# Mutating a minibinder against a Pyrobaculum ASCH domain-containing protein

The target is an ASCH domain-containing protein from Pyrobaculum.

Target sequence: MVKSRSTSDVEENPPPSRRYILMSIKPRFGWEILSGRKKYELRRLAGPLVEPGDVVYLYFTKPTAAVAGRFTAGVVFVAPPSNIPQLLAELGDVGVGGEDMEYVRGARYAMLIQVREHAQCRAPVKLSDLGLRPPPSYRRLDRYMGARLDELCEPPPKPGT

Starting binder sequence: MSPEEKRREFEKRLKQAEFFLGIALADPELSAETIRDILRIHIRNIFPDMSDEEVEELLEELVREVEEAGDDVEEGVRRVLRRFAEMFRRRQ

Here is the predicted structure of the unmutated complex.
């Protein structure tokens, strides 16, 4: 396939790539996200930063052991854990408390990630079916694997307008 | 959103950026790569509809501003906030 193409014709540019994160989460906390009770997710800064607009796929750890849903990251705050309590006080009751704070204890920085557009997958997606391993906390996915998860998860659209 | 609501939201995000960038830029143990990522996060917080290309263009400007301020953290933050304010005005 070596035919040249005219650059003046309609060029099929790829759509802007979505950015994808695969994040491990205990099922209890994962269901708090997918129910809307947990409006922010708190993580240690232990790798690439999650950015506003990232699509975050949630791998629910055992016993579920599958991707069960996703959310879109909204506003992201990057701060030492000592600054998080005051930020949470300003945000109000957002489903982040002492148990979440224990996970960031001792880190130099944490991310407080707003949960937007959460959605459950139509059916759980096993990572082994994709040749992926569960991340220790979270990691970035390439866009091809992210698009594959979009297909397999098939989250229903949000109700209403 | 009304113009007044947009301005209030911008001012809120600008105050947040001032506070958290002040902490990050004062930390000598953060890598240049991490500082760049934190700057990108603030661009996206403030301008959620900005294209990826525009985000990277603004990011390169902000990195230059911080580098030119050197060890003067307060000046670095002030330069970044000024660039955010200039960009907000352009997008009115």
């Amino acid at each position: 396939m070596v035919k040249s193409r005219s650059t003046s014709d309609v060029e099929e540019n790829p759509p802007p790539s979505r950015r994808y994160i695969l994040m491990s989460i205990k099922p209890r906390f994962g269901w708090e996200i997918l129910s809307g009770r947990k409006k922010y997710e708190l993580r240690r800064l232990a790798g690439p930063l999650v950015e506003p607009g990232d699509v975050v796929y949630l791998y629910f750890t055992k016993p579920t052991a599958a991707v069960a849903g996703r959310f879109t990251a909204g506003v992201v705050f990057v701060a030492p854990p000592s600054n998080i309590p005051q930020l949470l006080a300003e945000l109000g009751d957002v489903g982040v408390g002492g148990e979440d704070m224990e996970y960031v204890r001792g880190a130099r920085y944490a991310m407080l990630i707003q949960v937007r557009e959460h959605a459950q997958c139509r059916a759980p997606v096993k990572l082994s079916d994709l040749g992926l391993r569960p991340p220790p906390s979270y990691r970035r996915l390439d866009r091809y694997m992210g698009a594959r998860l979009d297909e397999l998860c098939e989250p229903p659209p949000k109700p209403g307008t | 959103m009304s113009p007044e609501e947009k301005r209030r939201e911008f001012e809120k995000r600008l105050k947040q950026a001032e506070f958290f960038l002040g902490i990050a830029l004062a930390d000598p143990e953060l890598s240049a790569e991490t500082i760049r990522d934190i700057l990108r996060i603030h661009i996206r917080n403030i301008f959620p509809d900005m294209s990826d290309e525009e985000v990277e263009e603004l990011l390169e400007e902000l990195v230059r501003e911080v580098e030119e301020a050197g060890d003067d953290v307060e000046e670095g933050v002030r330069r970044v906030l000024r660039r955010f304010a200039e960009m907000f005005r352009r997008r009115q």

Structures and outcomes alike are computed rather than measured, with each effect judged by comparing predicted interfaces.

## Asparagine for Leu30

With asparagine in place of the binder's Leu30, the mutant ranks far worse than the starting design. The leucine reaches from a loop to lie against the target's Tyr109, whereas the mutant cannot be placed reliably on the target. A polar amide is probably a poor substitute for hydrocarbon beside that ring.

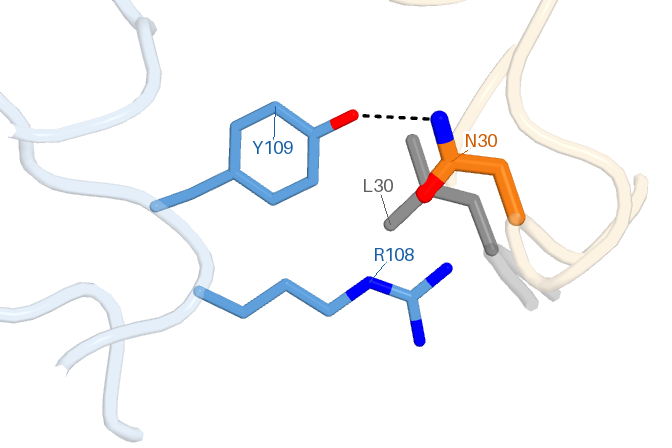
Asparagine in place of Leu30 near Arg108 and Tyr109, with the old side chain gray, the new one orange and target residues blue. Each close-up shows one of several predicted models, with close polar atoms joined by dashes; a bond that most other predictions lack is treated as absent in the text.

## Glutamate for Gln16, lysine for Arg44

Glutamate in place of Gln16 and lysine in place of Arg44 together rank far worse. Originally, Gln16 rests on the target's Phe77, while Arg44 forms a salt bridge with its Glu51 and touches Pro52 and the like-charged Arg19. The mutant's position is uncertain, and the old contacts do not explain why such modest changes cost so much.

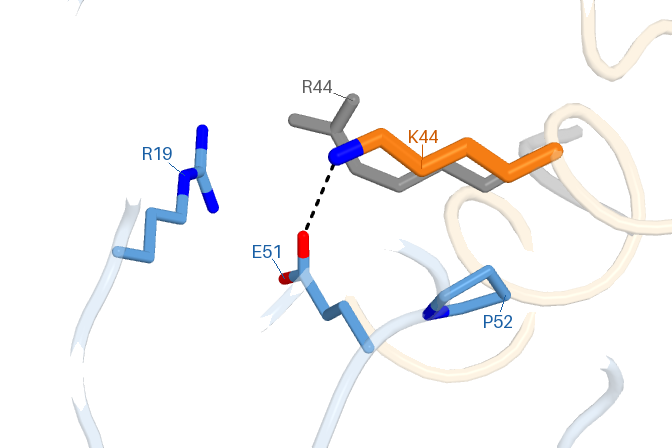
Lysine in place of Arg44, with the target's Arg19, Glu51 and Pro52.

## Glutamate for Gln16, tyrosine for His42

Pairing glutamate in place of Gln16 with tyrosine in place of His42 gives a mutant that ranks better and becomes the working design. Glu16 keeps the contact with the target's Phe77. His42, on the second helix, had no consistent partner, but the longer tyrosine hydrogen-bonds to the backbone of the target's Val78. That bond plausibly helps, although the mutations are not separated. The binder's Glu29 loses its salt bridge to the target's Arg108.

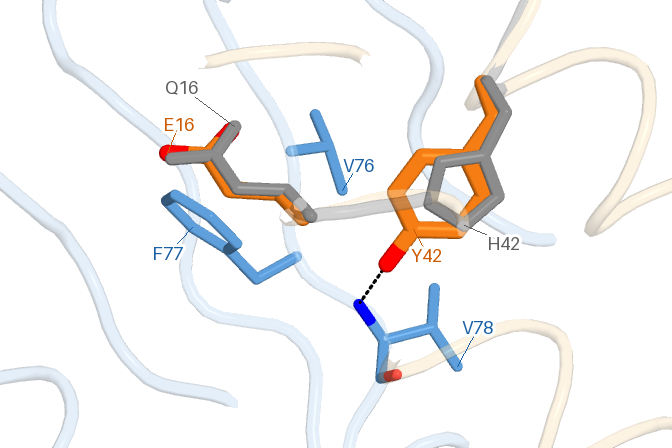
Glutamate in place of Gln16 and tyrosine in place of His42, with the target's Val76, Phe77 and Val78.

## Tryptophan for Asp27

Tryptophan in place of Asp27 ranks far worse. This loop aspartate forms a salt bridge with the target's Arg108 and a hydrogen bond with Tyr109. No dependable arrangement emerges for the mutant, presumably because a bulky, neutral indole cannot do the work of a compact carboxylate.

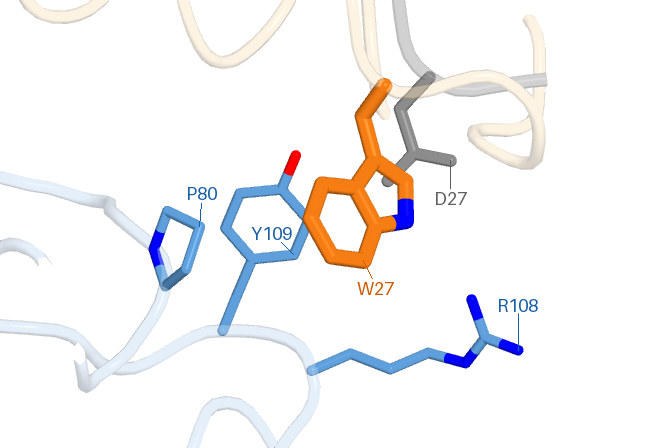
Tryptophan in place of Asp27, with the target's Pro80, Arg108 and Tyr109.

## Asparagine for Arg13, aspartate for Glu29

The mutant with asparagine in place of Arg13 and aspartate in place of Glu29 ranks far worse. Arg13, on the first helix, lies against the target's Val75, and Glu29 against its Arg108. Both replacements are shorter and may fall short of these partners, but the complex is too uncertain to tell.

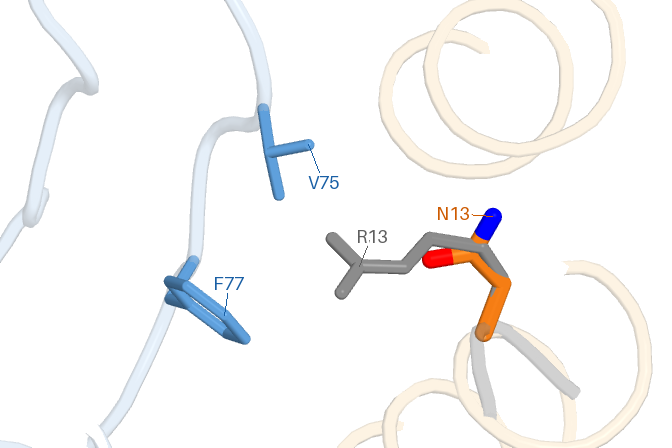
Asparagine in place of Arg13, overlaid on the earlier design's pose, with the target's Val75 and Phe77.

## Aspartate for Arg13, serine for Asp27

Putting aspartate in place of Arg13 and serine in place of Asp27 yields a mutant that ranks far worse, with no trustworthy placement. Aspartate lacks the long aliphatic stem that arginine can lay on the target's Val75, and serine has no charge to offer its Arg108. Either loss could account for the result.

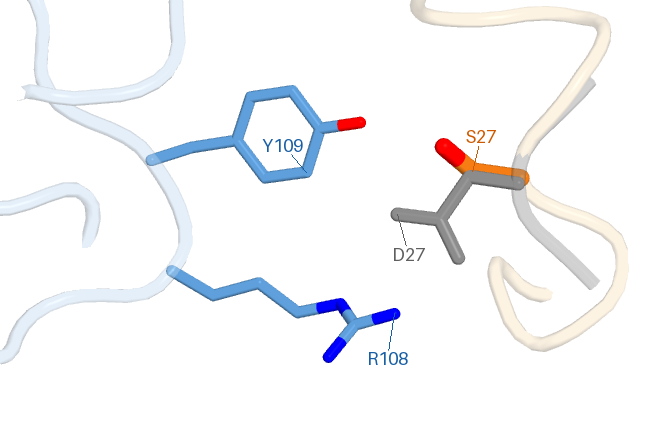
Serine in place of Asp27, overlaid on the earlier design's pose, with the target's Arg108 and Tyr109.

## Valine for Arg13, phenylalanine for Glu16, methionine for Phe20

Valine in place of Arg13, phenylalanine in place of Glu16 and methionine in place of Phe20 rank far worse as a set. Val13 only grazes the target's Val75. Phe16 extends beyond Phe77 to the target's Leu87 and Glu90, while Met20 keeps Ala79 but exchanges Phe77 for Asn83.

Elsewhere, the binder's Glu29 regains its salt bridge and Phe19 meets the target's Asn83, but Arg40 loses its salt bridge to the target's Glu51 and Tyr42 its backbone bond. Repacking the first helix may unsettle the second.

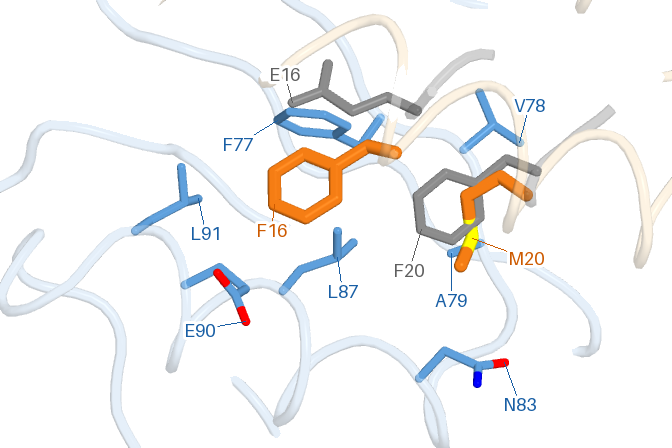
Methionine in place of Phe20 and phenylalanine in place of Glu16, near the target's Phe77, Ala79, Asn83, Leu87 and Glu90.

## Alanine for Leu62

Alanine in place of Leu62 ranks better and is carried into the working design. Neither side chain, on the third helix, makes lasting contact with the target. The binder's Ile41 picks up the target's Val78, while Ile23 lets go of its Tyr109. The benefit is presumably indirect, perhaps an adjustment in how the helices sit together.

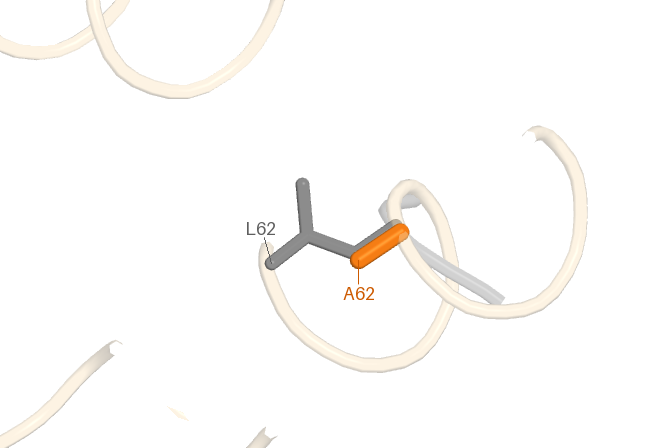
Alanine in place of Leu62, with no target residue near enough to draw.

## Isoleucine for Phe20 and Leu39

With isoleucine in place of both Phe20 and Leu39, the mutant ranks about the same, so the working design stands. Phe20 by now touches the target's Phe77, Ala79, Asn83 and Leu87, whereas Ile20 meets Val78 and Tyr109. Position 39 has no steady partner either way. The binder's Phe19, Ile23 and Tyr42 gain contacts as Ile41 loses one, so the packing seems to redistribute at little cost.

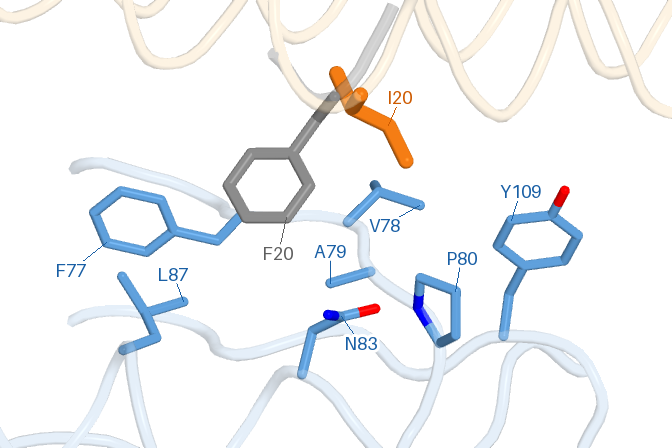
Isoleucine in place of Phe20, with target residues including Phe77, Val78, Ala79 and Tyr109.

## Tryptophan for Ala24, isoleucine for Asn45

Tryptophan in place of Ala24, combined with isoleucine in place of Asn45, ranks far worse. Ala24 just brushes the target's Tyr109, while Asn45 touches its Val75 and hydrogen-bonds to the Val76 backbone. The mutant has no reliable placement. An isoleucine side chain cannot make that bond, and tryptophan may crowd the tyrosine.

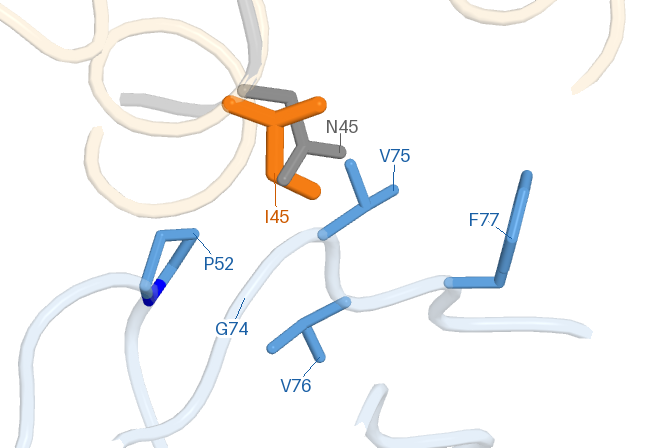
Isoleucine in place of Asn45, overlaid on the earlier design's pose, near the target's Val75 and Val76.

## Leucine for Glu16, threonine for Ile38

A mutant carrying leucine in place of Glu16 and threonine in place of Ile38 ranks far worse. Leu16 keeps the target's Phe77 and adds Leu87, and the binder's Glu29 recovers its salt bridge. However, Thr38 gives up isoleucine's contact with the target's Val78 and merely skims Leu49, while the binder's Ile41 also leaves Val78. Stripping hydrophobic cover from that valine is a plausible cause, though leucine may contribute.

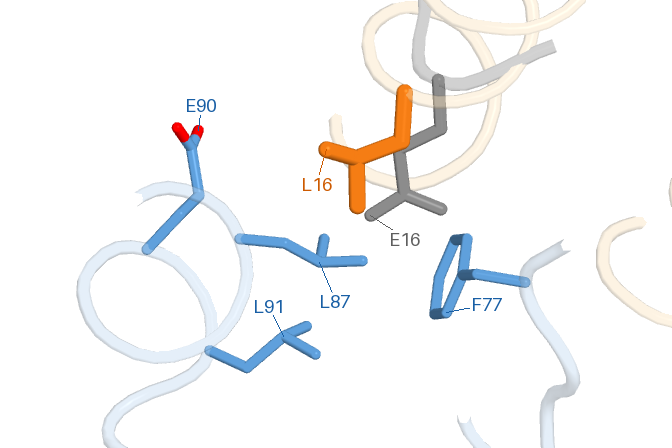
Leucine in place of Glu16, with the target's Phe77, Leu87, Glu90 and Leu91.

## Glycine for Asp37, lysine for Arg44, glutamate for Ala85

The combination of glycine in place of Asp37, lysine in place of Arg44 and glutamate in place of Ala85 ranks better, and all three enter the working design. Gly37 retains only a trace of aspartate's contact with the target's Leu49. Lys44 preserves the Glu51 salt bridge and Pro52 contact, still near the target's Arg19. Position 85 has no regular partner before or after. The binder's Asp52 loses its salt bridge to Arg19, and Ile41 its Val78 contact.

These contacts do not explain the gain, although removing Asp37, which lay near the target's Glu51 in the starting design, might ease repulsion. Glu16 and Lys44 now coexist, so their earlier poor showing apparently depends on the surrounding sequence.

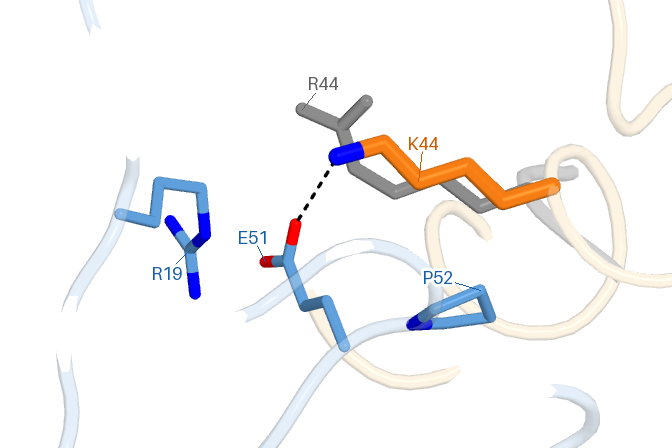
Lysine in place of Arg44, beside the target's Arg19, Glu51 and Pro52.

## Glutamine for Glu16, isoleucine for Leu39, lysine for Arg83

Glutamine in place of Glu16, isoleucine in place of Leu39 and lysine in place of Arg83 leave the ranking about level and are not kept. Gln16 lies on the target's Phe77 as glutamate does, and the binder's Tyr42 now touches that ring too. The other mutated positions make no steady target contact. The charge at position 16 appears dispensable here.

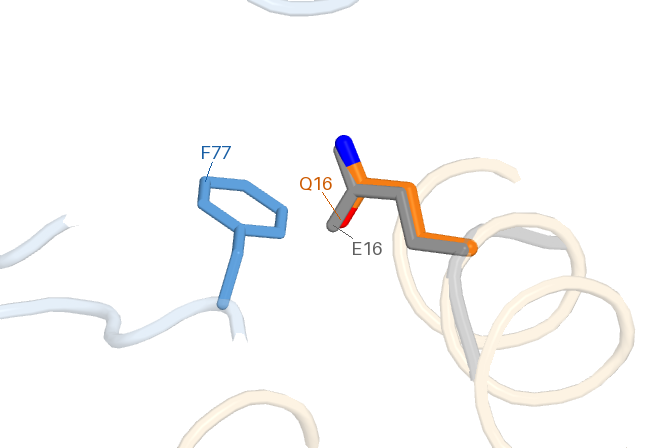
Glutamine in place of Glu16, with the target's Phe77.

## Proline for Leu30

Proline in place of Leu30 ranks about the same and is not adopted. Like leucine, it sits against the target's Tyr109. Since asparagine fares so poorly here, nonpolar character seems to matter more than exact shape.

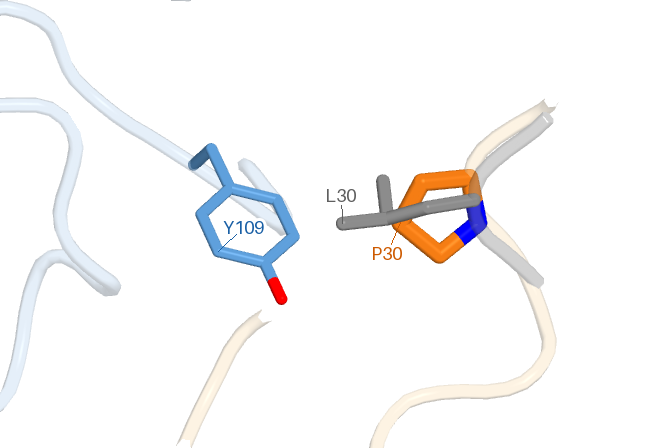
Proline in place of Leu30, with the target's Tyr109.

## Leucine for Ile23

The ranking hardly moves with leucine in place of Ile23, and the working design keeps isoleucine. Both isomers touch the target's Pro80, suggesting that this contact is indifferent to where the side chain branches.

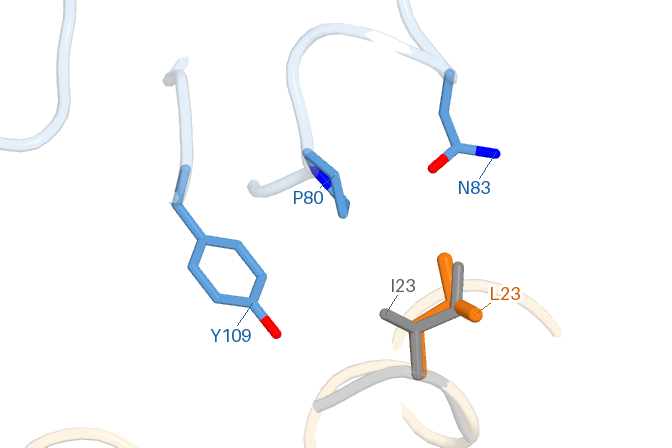
Leucine in place of Ile23, with the target's Pro80, Asn83 and Tyr109.

## Lysine for Ala24, phenylalanine for Ile41

Lysine in place of Ala24 plus phenylalanine in place of Ile41 ranks far worse. Ile41 nestles among the target's Leu49, Glu51, Pro52 and Val76, where a rigid ring may not fit. Lysine adds length and charge where alanine hardly reaches the target's Tyr109. Without a credible model of the complex, neither can be singled out.

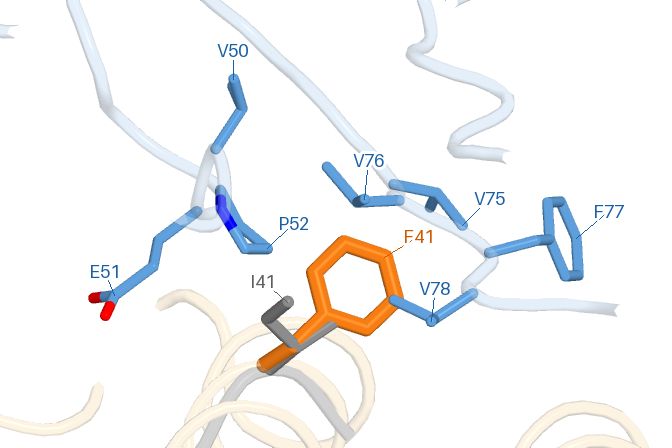
Phenylalanine in place of Ile41, overlaid on the earlier design's pose, near the target's Glu51, Pro52 and Val76.

## Methionine for Phe20, tyrosine for Leu30, valine for Tyr42

With methionine in place of Phe20, tyrosine in place of Leu30 and valine in place of Tyr42, the mutant ranks worse. Met20 holds the target's Phe77 and gains Val78 but loses Ala79, Asn83 and Leu87. Tyr30 still meets the target's Tyr109. Val42 has no hydroxyl for the Val78 backbone and no steady contact, which fits a useful role for Tyr42 without isolating it.

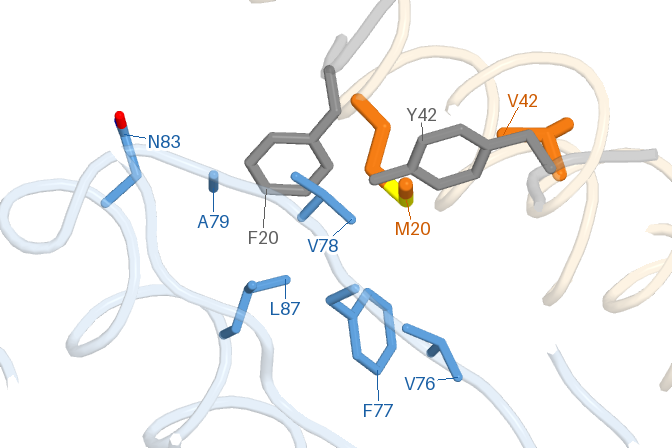
Methionine in place of Phe20 and valine in place of Tyr42, near the target's Phe77, Val78, Ala79, Asn83 and Leu87.

## Asparagine for Arg13, glutamate for Asp27, leucine for Ile38

Asparagine in place of Arg13, glutamate in place of Asp27 and leucine in place of Ile38 together rank far worse. The original residues engage the target's Val75, its Arg108 and Tyr109, and its Val78, respectively, and the mutant cannot be positioned with confidence. The latter two mutations conserve chemistry but alter geometry, which may matter. Asn13, though, also features in an earlier mutant that ranks far worse.

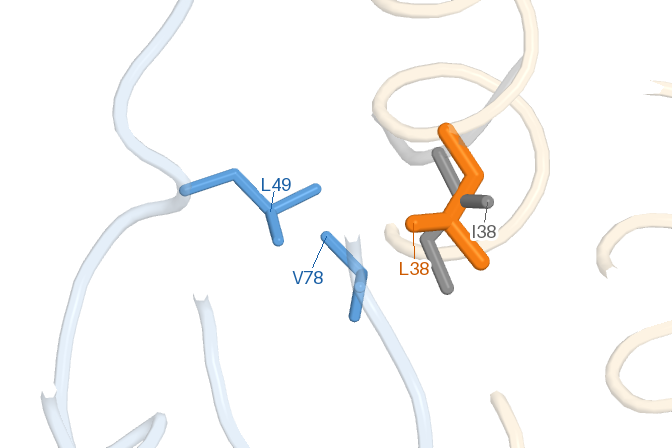
Leucine in place of Ile38, with the target's Leu49 and Val78.

## What the target wants from a binder

The best design carries Glu16, Gly37, Tyr42, Lys44, Ala62 and Glu85. It ranks far better than the starting design, and its interface is predicted with confidence.

Final binder sequence: MSPEEKRREFEKRLKEAEFFLGIALADPELSAETIRGILRIYIKNIFPDMSDEEVEELLEEAVREVEEAGDDVEEGVRRVLRRFEEMFRRRQ

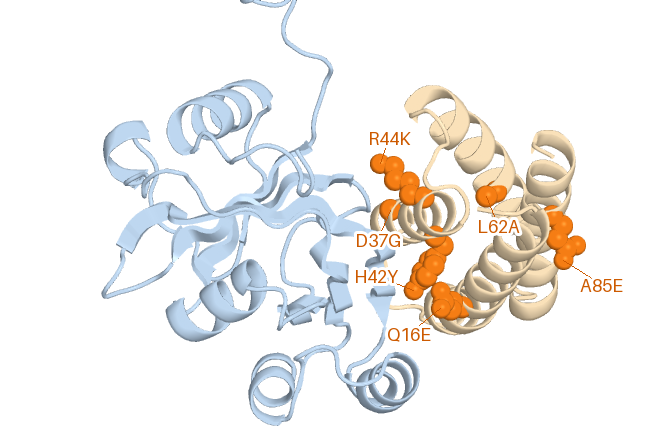
The final complex, with the target pale blue, the binder pale orange and side chains that differ from the start as orange spheres.

The predictions favor nonpolar cover along the target's strand from Val75 to Ala79, supplied by the binder's Phe20, Ile38 and Ile41, with Arg13 on Val75 and glutamate or glutamine at position 16 on Phe77. Asn45 and Tyr42 add hydrogen bonds to the strand's backbone. On one flank, the target's Glu51 is met by positive side chains at binder positions 40 and 44. On the other, Arg108 and Tyr109 favor aspartate at binder position 27 and leucine or proline at 30, while Pro80 accepts isoleucine or leucine at 23.

The clearest things to avoid are asparagine at binder position 30 and tryptophan at 27. Shortening Arg13, enlarging Ala24, making position 16 hydrophobic and replacing Ile38, Ile41 or Asn45 also look unfavorable, though only combined mutations support this. Positions away from the interface deserve attention too, since alanine at 62 improves the predicted ranking without any steady target contact.